# Nanobody replacements against an S4 domain-containing protein

The target is an S4 domain-containing protein from a Synechococcus species.

Target sequence: MVKEGNLGNNGMEGHKEAAADIRQIRVTEKQQGLRLDRGLAEQLPELSRSRLQQLIRQGQVWLNGQPCRDKDRPLQAGDEVEVRIPPATPTALQPEPIPL

Starting nanobody, numbered sequentially along the chain: QVQLVESGGGVVQPGRSLRLSCAASGSTSGIYNMGWYRQAPGKQRELVASIRIRNGGTNYADSVKGRFTISRDNSKNTMYLQMNSLKPEDTAVYYCYAIKRYAYTPTYSRGRMYWGQGTQVTVSS

The predicted pose of the binder on its target:
Amino acid sequence: MVKEGNLGNNGMEGHKEAAADIRQIRVTEKQQGLRLDRGLAEQLPELSRSRLQQLIRQGQVWLNGQPCRDKDRPLQAGDEVEVRIPPATPTALQPEPIPL
Amino acid sequence: QVQLVESGGGVVQPGRSLRLSCAASGSTSGIYNMGWYRQAPGKQRELVASIRIRNGGTNYADSVKGRFTISRDNSKNTMYLQMNSLKPEDTAVYYCYAIKRYAYTPTYSRGRMYWGQGTQVTVSS
């Protein structure tokens, strides 16, 4: 990781928040009718269910191109879900991994 | 590896319009989502609008729905935000972003988010 700035907040001043890690999944037929948080937990086992629920509450989970804040939302096979995972410690965003 | 450059910000009176542009350059293949966030002084950054590259699907924050329009010119790798009926509460630094897919696993794809430097929009009488 290009070692980014050490700002304590989400300031945007040429030091962008570190690039968010993005996961995109497609809901399988076996997951038809599962809750959003359970469907994500099955396909992204590296993320705890509590972490996924936090990301959902924060608007970081997108269902079919729209943010979804409802962890209980029933999924349908073929749904596209995107999870935007911010860095563990938020910092000023780098416009890129630019050397500072 | 993706550079984003915003332009079109400025100072305008309430009720007026501005059009922001965001030009993407560098390694732009694999970008599948672009959009705008904004950050007002003392506030957290918030999503304003997004557009999916594949099908043109859009999403807007409730506070701007009906007033702002996001669009994209595929031939120029440029995204636009048309901001109509501007209000003082729209005052913020506006940042464009792009999400580029860079890897796949058997179960999901991985992406990375890139940001521009921001352009100031000030709405005051």

All structures and outcomes here are computed by a model, not measured in an experiment.

## CDR3 and CDR2 contacts

Q: What does R110Y do in the binder's CDR3?

A: Predicted binding is about unchanged, so the starting design remains the current lead. Arginine forms a salt bridge with target D21 but sits near target R23, a like charge. Tyrosine instead rests against target A20 and R23 in a shifted pose. Losing both an attraction and a repulsion may roughly even out.

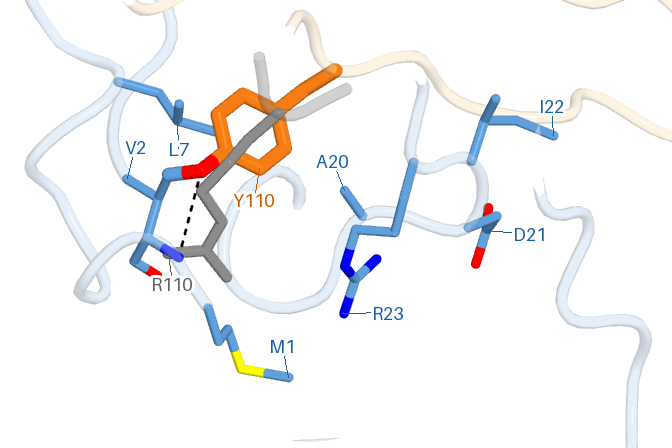
R110Y near target A20, D21 and R23, with the old side chain gray, the new one orange and target residues blue. In every panel, a dashed line is a polar contact in that particular model; only those that persist from model to model count as bonds in the text.

Q: How do S50G, R52N and N59D fare together in CDR2?

A: They are predicted to weaken binding, and the model cannot place the candidate reliably. In the lead, binder S50 and N59 lie against target W62, while binder R52 pairs with target E80. Removing a side chain and making the loop more negative could undermine these contacts.

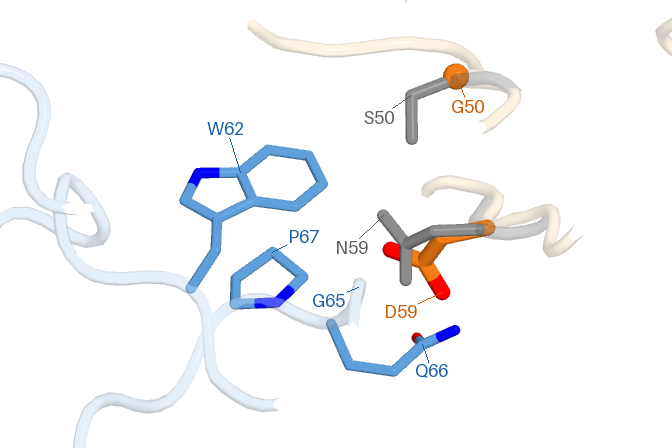
N59D and S50G, laid onto the earlier pose, near target W62, Q66 and P67.

Q: What about Y97M, T107M and Y108S in CDR3?

A: This candidate is less likely to bind, by the model, and its pose is uncertain. Binder Y97 and T107 only graze the target, but Y108 hydrogen-bonds to target R23 and E46 and contacts I25 and L44. Serine may be too short to reach them.

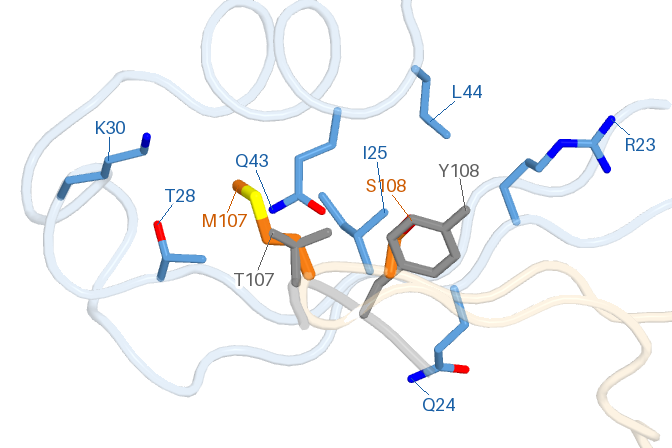
Y108S and T107M near target R23, I25 and Q43.

Q: And S50F with Y108L and R110Q?

A: The combination is computed to be unfavorable, with no dependable pose. Leucine cannot make tyrosine's side-chain hydrogen bonds, glutamine cannot form a salt bridge with target D21, and phenylalanine adds bulk beside target W62. Any could contribute.

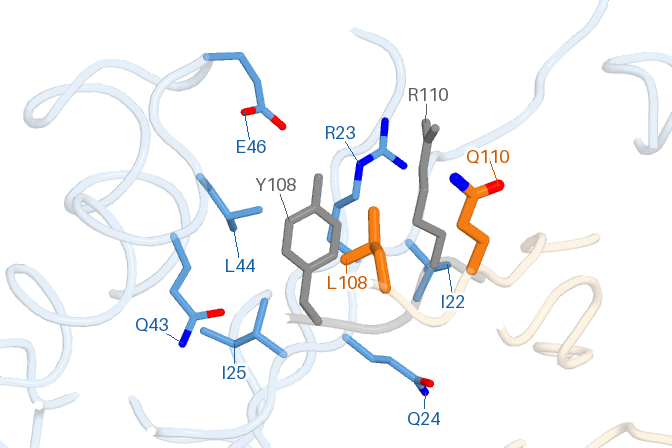
Y108L and R110Q near target R23, I25 and E46.

## CDR1 beside target Q24 and E82

Q: What follows from Y32D in CDR1 and R54I in CDR2?

A: The pair is predicted to diminish binding and leaves the pose unresolved. In the lead, binder Y32 leans on target Q24 and hydrogen-bonds to E82, whereas binder R54 only brushes target E80. Aspartate removes the ring and could repel E82.

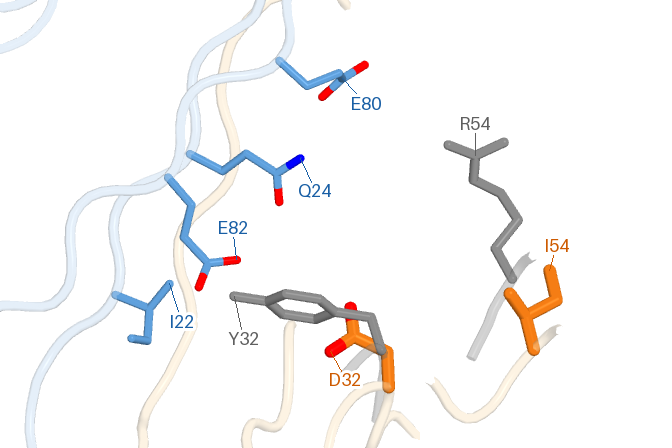
Y32D and R54I near target Q24, E80 and E82.

Q: How does Y32V do alongside N33E?

A: Binding is predicted to weaken, again without a trustworthy pose. Valine lacks the reach and hydroxyl that tyrosine offers target E82. Binder N33 lies near target R84, but any attraction glutamate adds there apparently falls short.

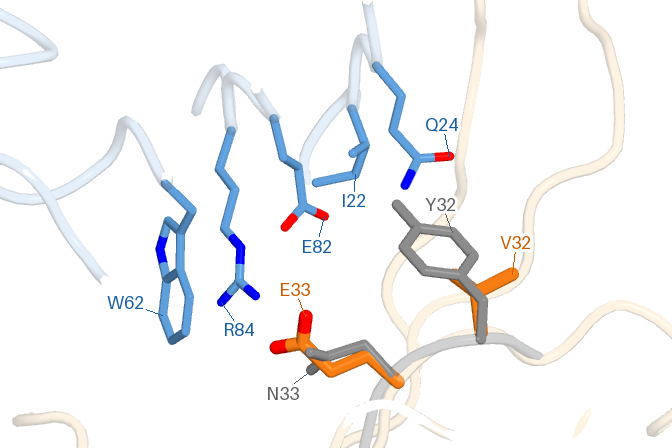
Y32V and N33E, laid onto the earlier pose, near target Q24, E82 and R84.

## Around target Q43 and W62

Q: What happens with Y108Q alone?

A: It is predicted to boost binding, and this candidate becomes the current lead. Glutamine gives up tyrosine's contacts with target R23, L44 and E46, keeps I25, and hydrogen-bonds to both the side chain and backbone of target Q43. Its amide, both donor and acceptor, seems well suited there.

As the pose shifts, binder T107 and M113 gain backbone hydrogen bonds with target R26 and A20, respectively, while binder R52 loses its salt bridge.

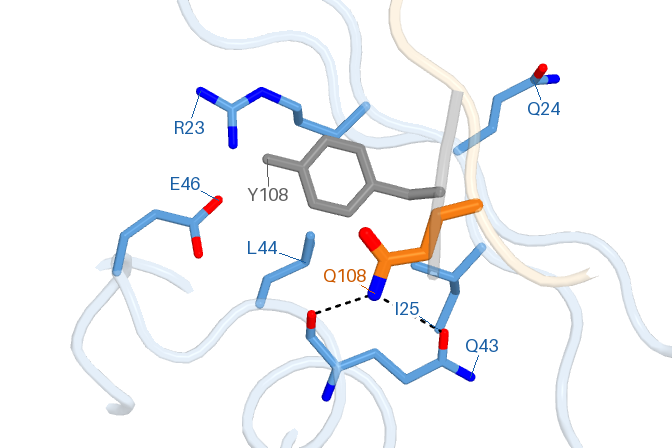
Y108Q near target R23, I25 and Q43.

Q: With Q108 in place, what do R52W and A103S bring?

A: They are computed to be favorable and carry forward into the current lead. In the previous lead, binder R52 rests on target G65. Tryptophan lies against both G65 and W62 and hydrogen-bonds to the G65 backbone, so its broad ring plausibly explains the gain, though it is not tested alone. Binder position 103 has no lasting target contact either way. In the adjusted pose, binder N33 and Q108 gain hydrogen bonds to target R84 and R23, respectively.

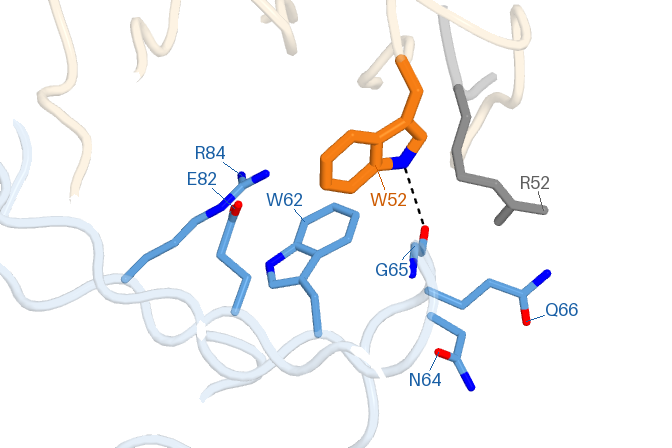
R52W near target W62 and G65.

Q: What is the effect of Q108L with R112F?

A: The model makes this candidate far less likely to bind. Leucine loses glutamine's hold on target R23, I25 and Q43, and binder T107 loses its backbone bond to target R26. Binder F112 finds target A19 and P97, where arginine only skims A20 and I22, but that apparently cannot compensate.

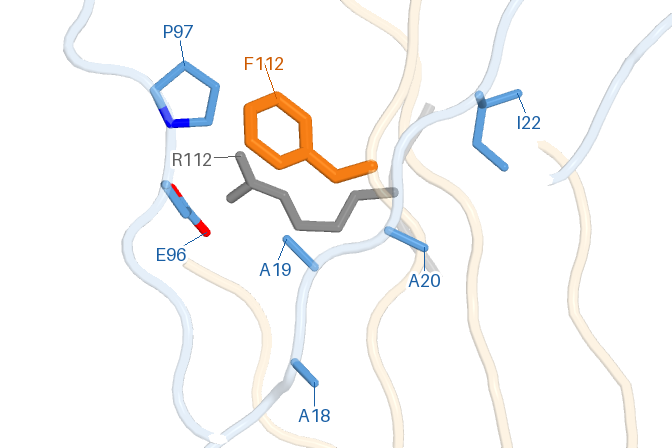
R112F near target A19, A20 and P97.

Q: What about Y97K with Q108D?

A: Predicted binding weakens sharply, and no reliable pose emerges. In the lead, binder Y97 hydrogen-bonds to target R84, which lysine could repel. Aspartate is shorter than glutamine and cannot donate a side-chain hydrogen bond to target Q43.

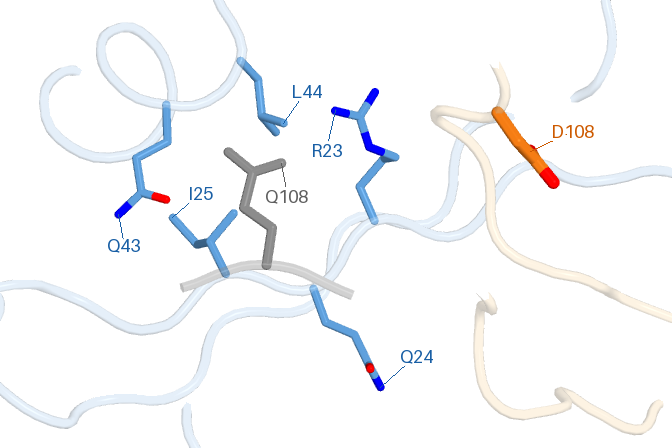
Q108D, laid onto the earlier pose, near target R23, I25 and Q43.

## The rim of CDR2

Q: What does the charge reversal R54E do by itself?

A: It is computed to be unfavorable. Neither side chain holds a stable target contact, so local contacts do not explain the result. The pose does move, separating binder M113 from target A20.

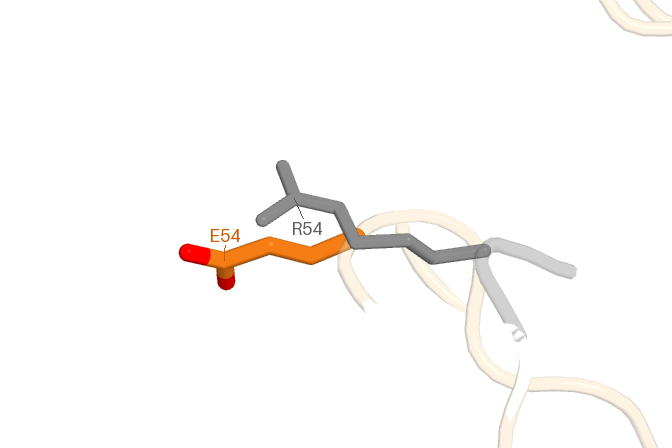
R54E, with no target residue close enough to be drawn.

Q: And R54E together with G57S and N59V?

A: This candidate is predicted to strengthen binding and becomes the current lead with all three replacements. Binder N59 touches target W62, while valine also reaches P67, a nonpolar pairing that suits it. Binder S50 settles against W62 as well. Binder positions 54 and 57 make no persistent contact. V59 is a plausible contributor, but it is not isolated from S57 or their interplay with E54.

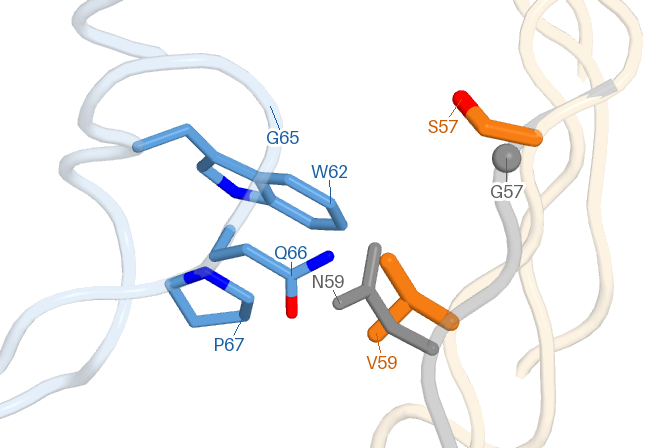
N59V and G57S near target W62 and P67.

## Across the target's strands

Q: How do S50Y, I99R and G111A fare?

A: They are predicted to diminish binding greatly, despite new contacts. Binder Y50 hydrogen-bonds to the target G65 backbone, R99 forms a salt bridge with target E82 but leaves R84, and A111 keeps its backbone bond to target I22 while adding side-chain contact. Meanwhile, binder W52 loses its bond to G65, N33 its bond to R84, and V59 its contact with W62. The larger side chains may displace established neighbors.

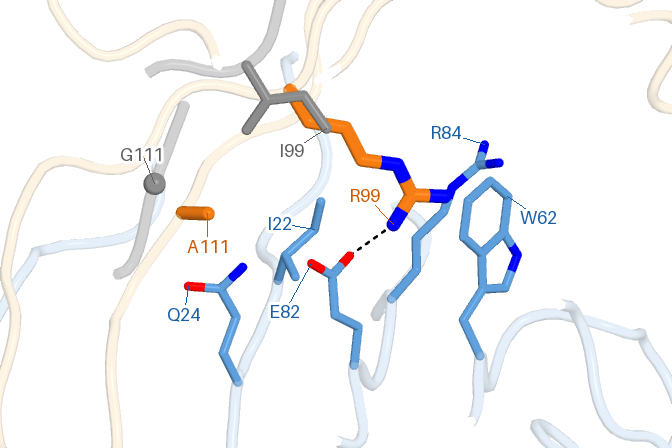
I99R and G111A near target I22, Q24 and E82.

Q: What if W52R and Q108Y restore the starting residues?

A: By the model, binding becomes much less likely. Arginine regains its salt bridge with target E80 but gives up W62 and G65. Tyrosine contacts target R23 and I25 but makes no bonds to Q43. This supports the value of binder W52 and Q108 as a pair.

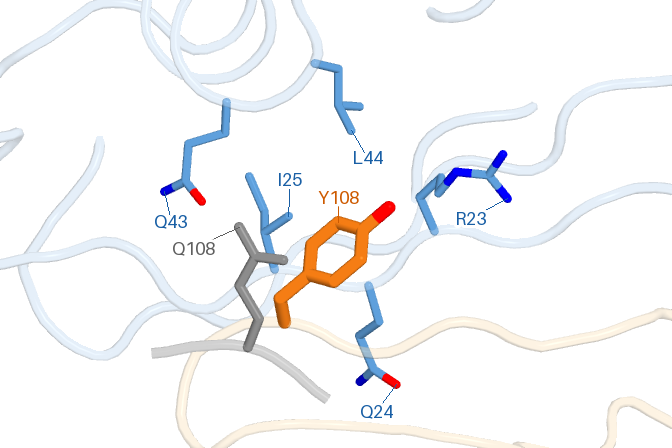
Q108Y near target R23, I25 and Q43.

Q: What comes of Y32F, G111F and R112P?

A: The trio is computed to be strongly unfavorable, and its placement is uncertain. Binder F32 lacks the hydroxyl that bonds to target Q24 and E82. Binder G111 pairs with the target I22 backbone, an arrangement that a bulky ring and an adjacent rigid proline could distort.

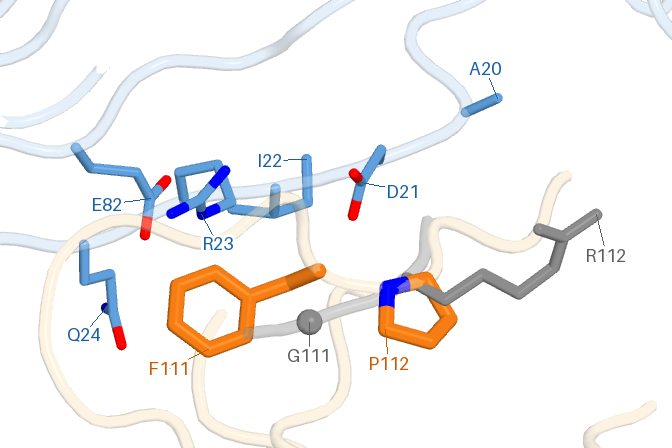
G111F and R112P, laid onto the earlier pose, near target A20, I22 and Q24.

Q: How do Y32S, W52Y and S109T perform?

A: They are predicted to weaken binding. Binder S32 and Y52 keep no stable contact, giving up target Q24 and E82, and W62 and G65, respectively. Binder T109 retains the backbone bond to target Q24 and adds side-chain contact. New polar contacts, including binder R101 with target E82, apparently do not offset the losses.

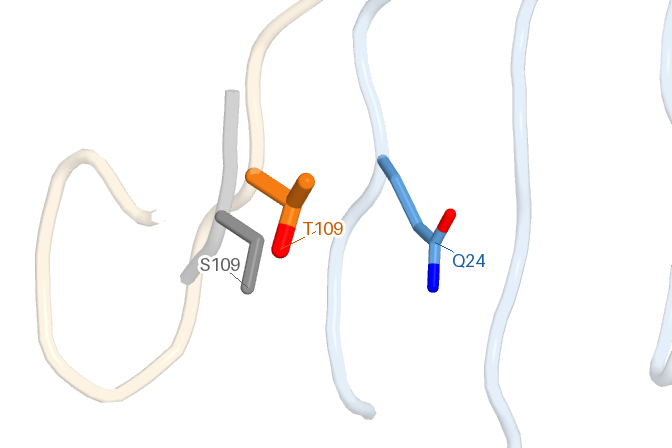
S109T beside target Q24.

## The whole interface

The best design carries R52W, R54E, G57S, N59V, A103S and Y108Q. It has a confidently modelled interface and is predicted to bind far better than the start.

Final sequence: QVQLVESGGGVVQPGRSLRLSCAASGSTSGIYNMGWYRQAPGKQRELVASIWIENGSTVYADSVKGRFTISRDNSKNTMYLQMNSLKPEDTAVYYCYAIKRYSYTPTQSRGRMYWGQGTQVTVSS

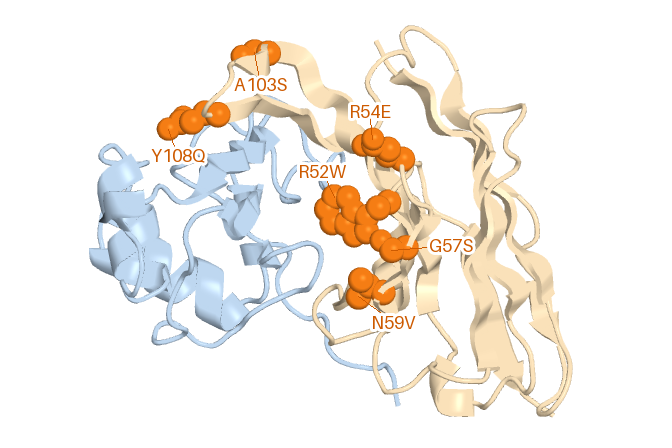
The final complex, with the target pale blue, the binder pale orange and side chains that differ from the start as orange spheres.

The predictions favor a CDR3 that pairs with the target's strand, with binder S109 and a small G111 bonding to the backbone of target Q24 and I22. At binder 108 they favor glutamine, whose amide reaches target R23 and Q43; this is the only gain traced to a single replacement. Around target W62, G65 and P67, they favor tryptophan at binder 52, valine at 59 and a small serine at 50.

Binder Y32 supplies a ring and hydroxyl for target Q24 and E82. Binder N33 and Y97 offer hydrogen bonds to target R84, while nonpolar binder I99 and M113 cover target I22 and R84.

Although the evidence comes from combined replacements, the predictions argue against replacing binder Y32, adding bulk at binder 50 or 111, putting positive charge at 97 or 99, and using short or purely nonpolar side chains at 108. An added salt bridge does not ensure better predicted binding when established contacts are lost along with it.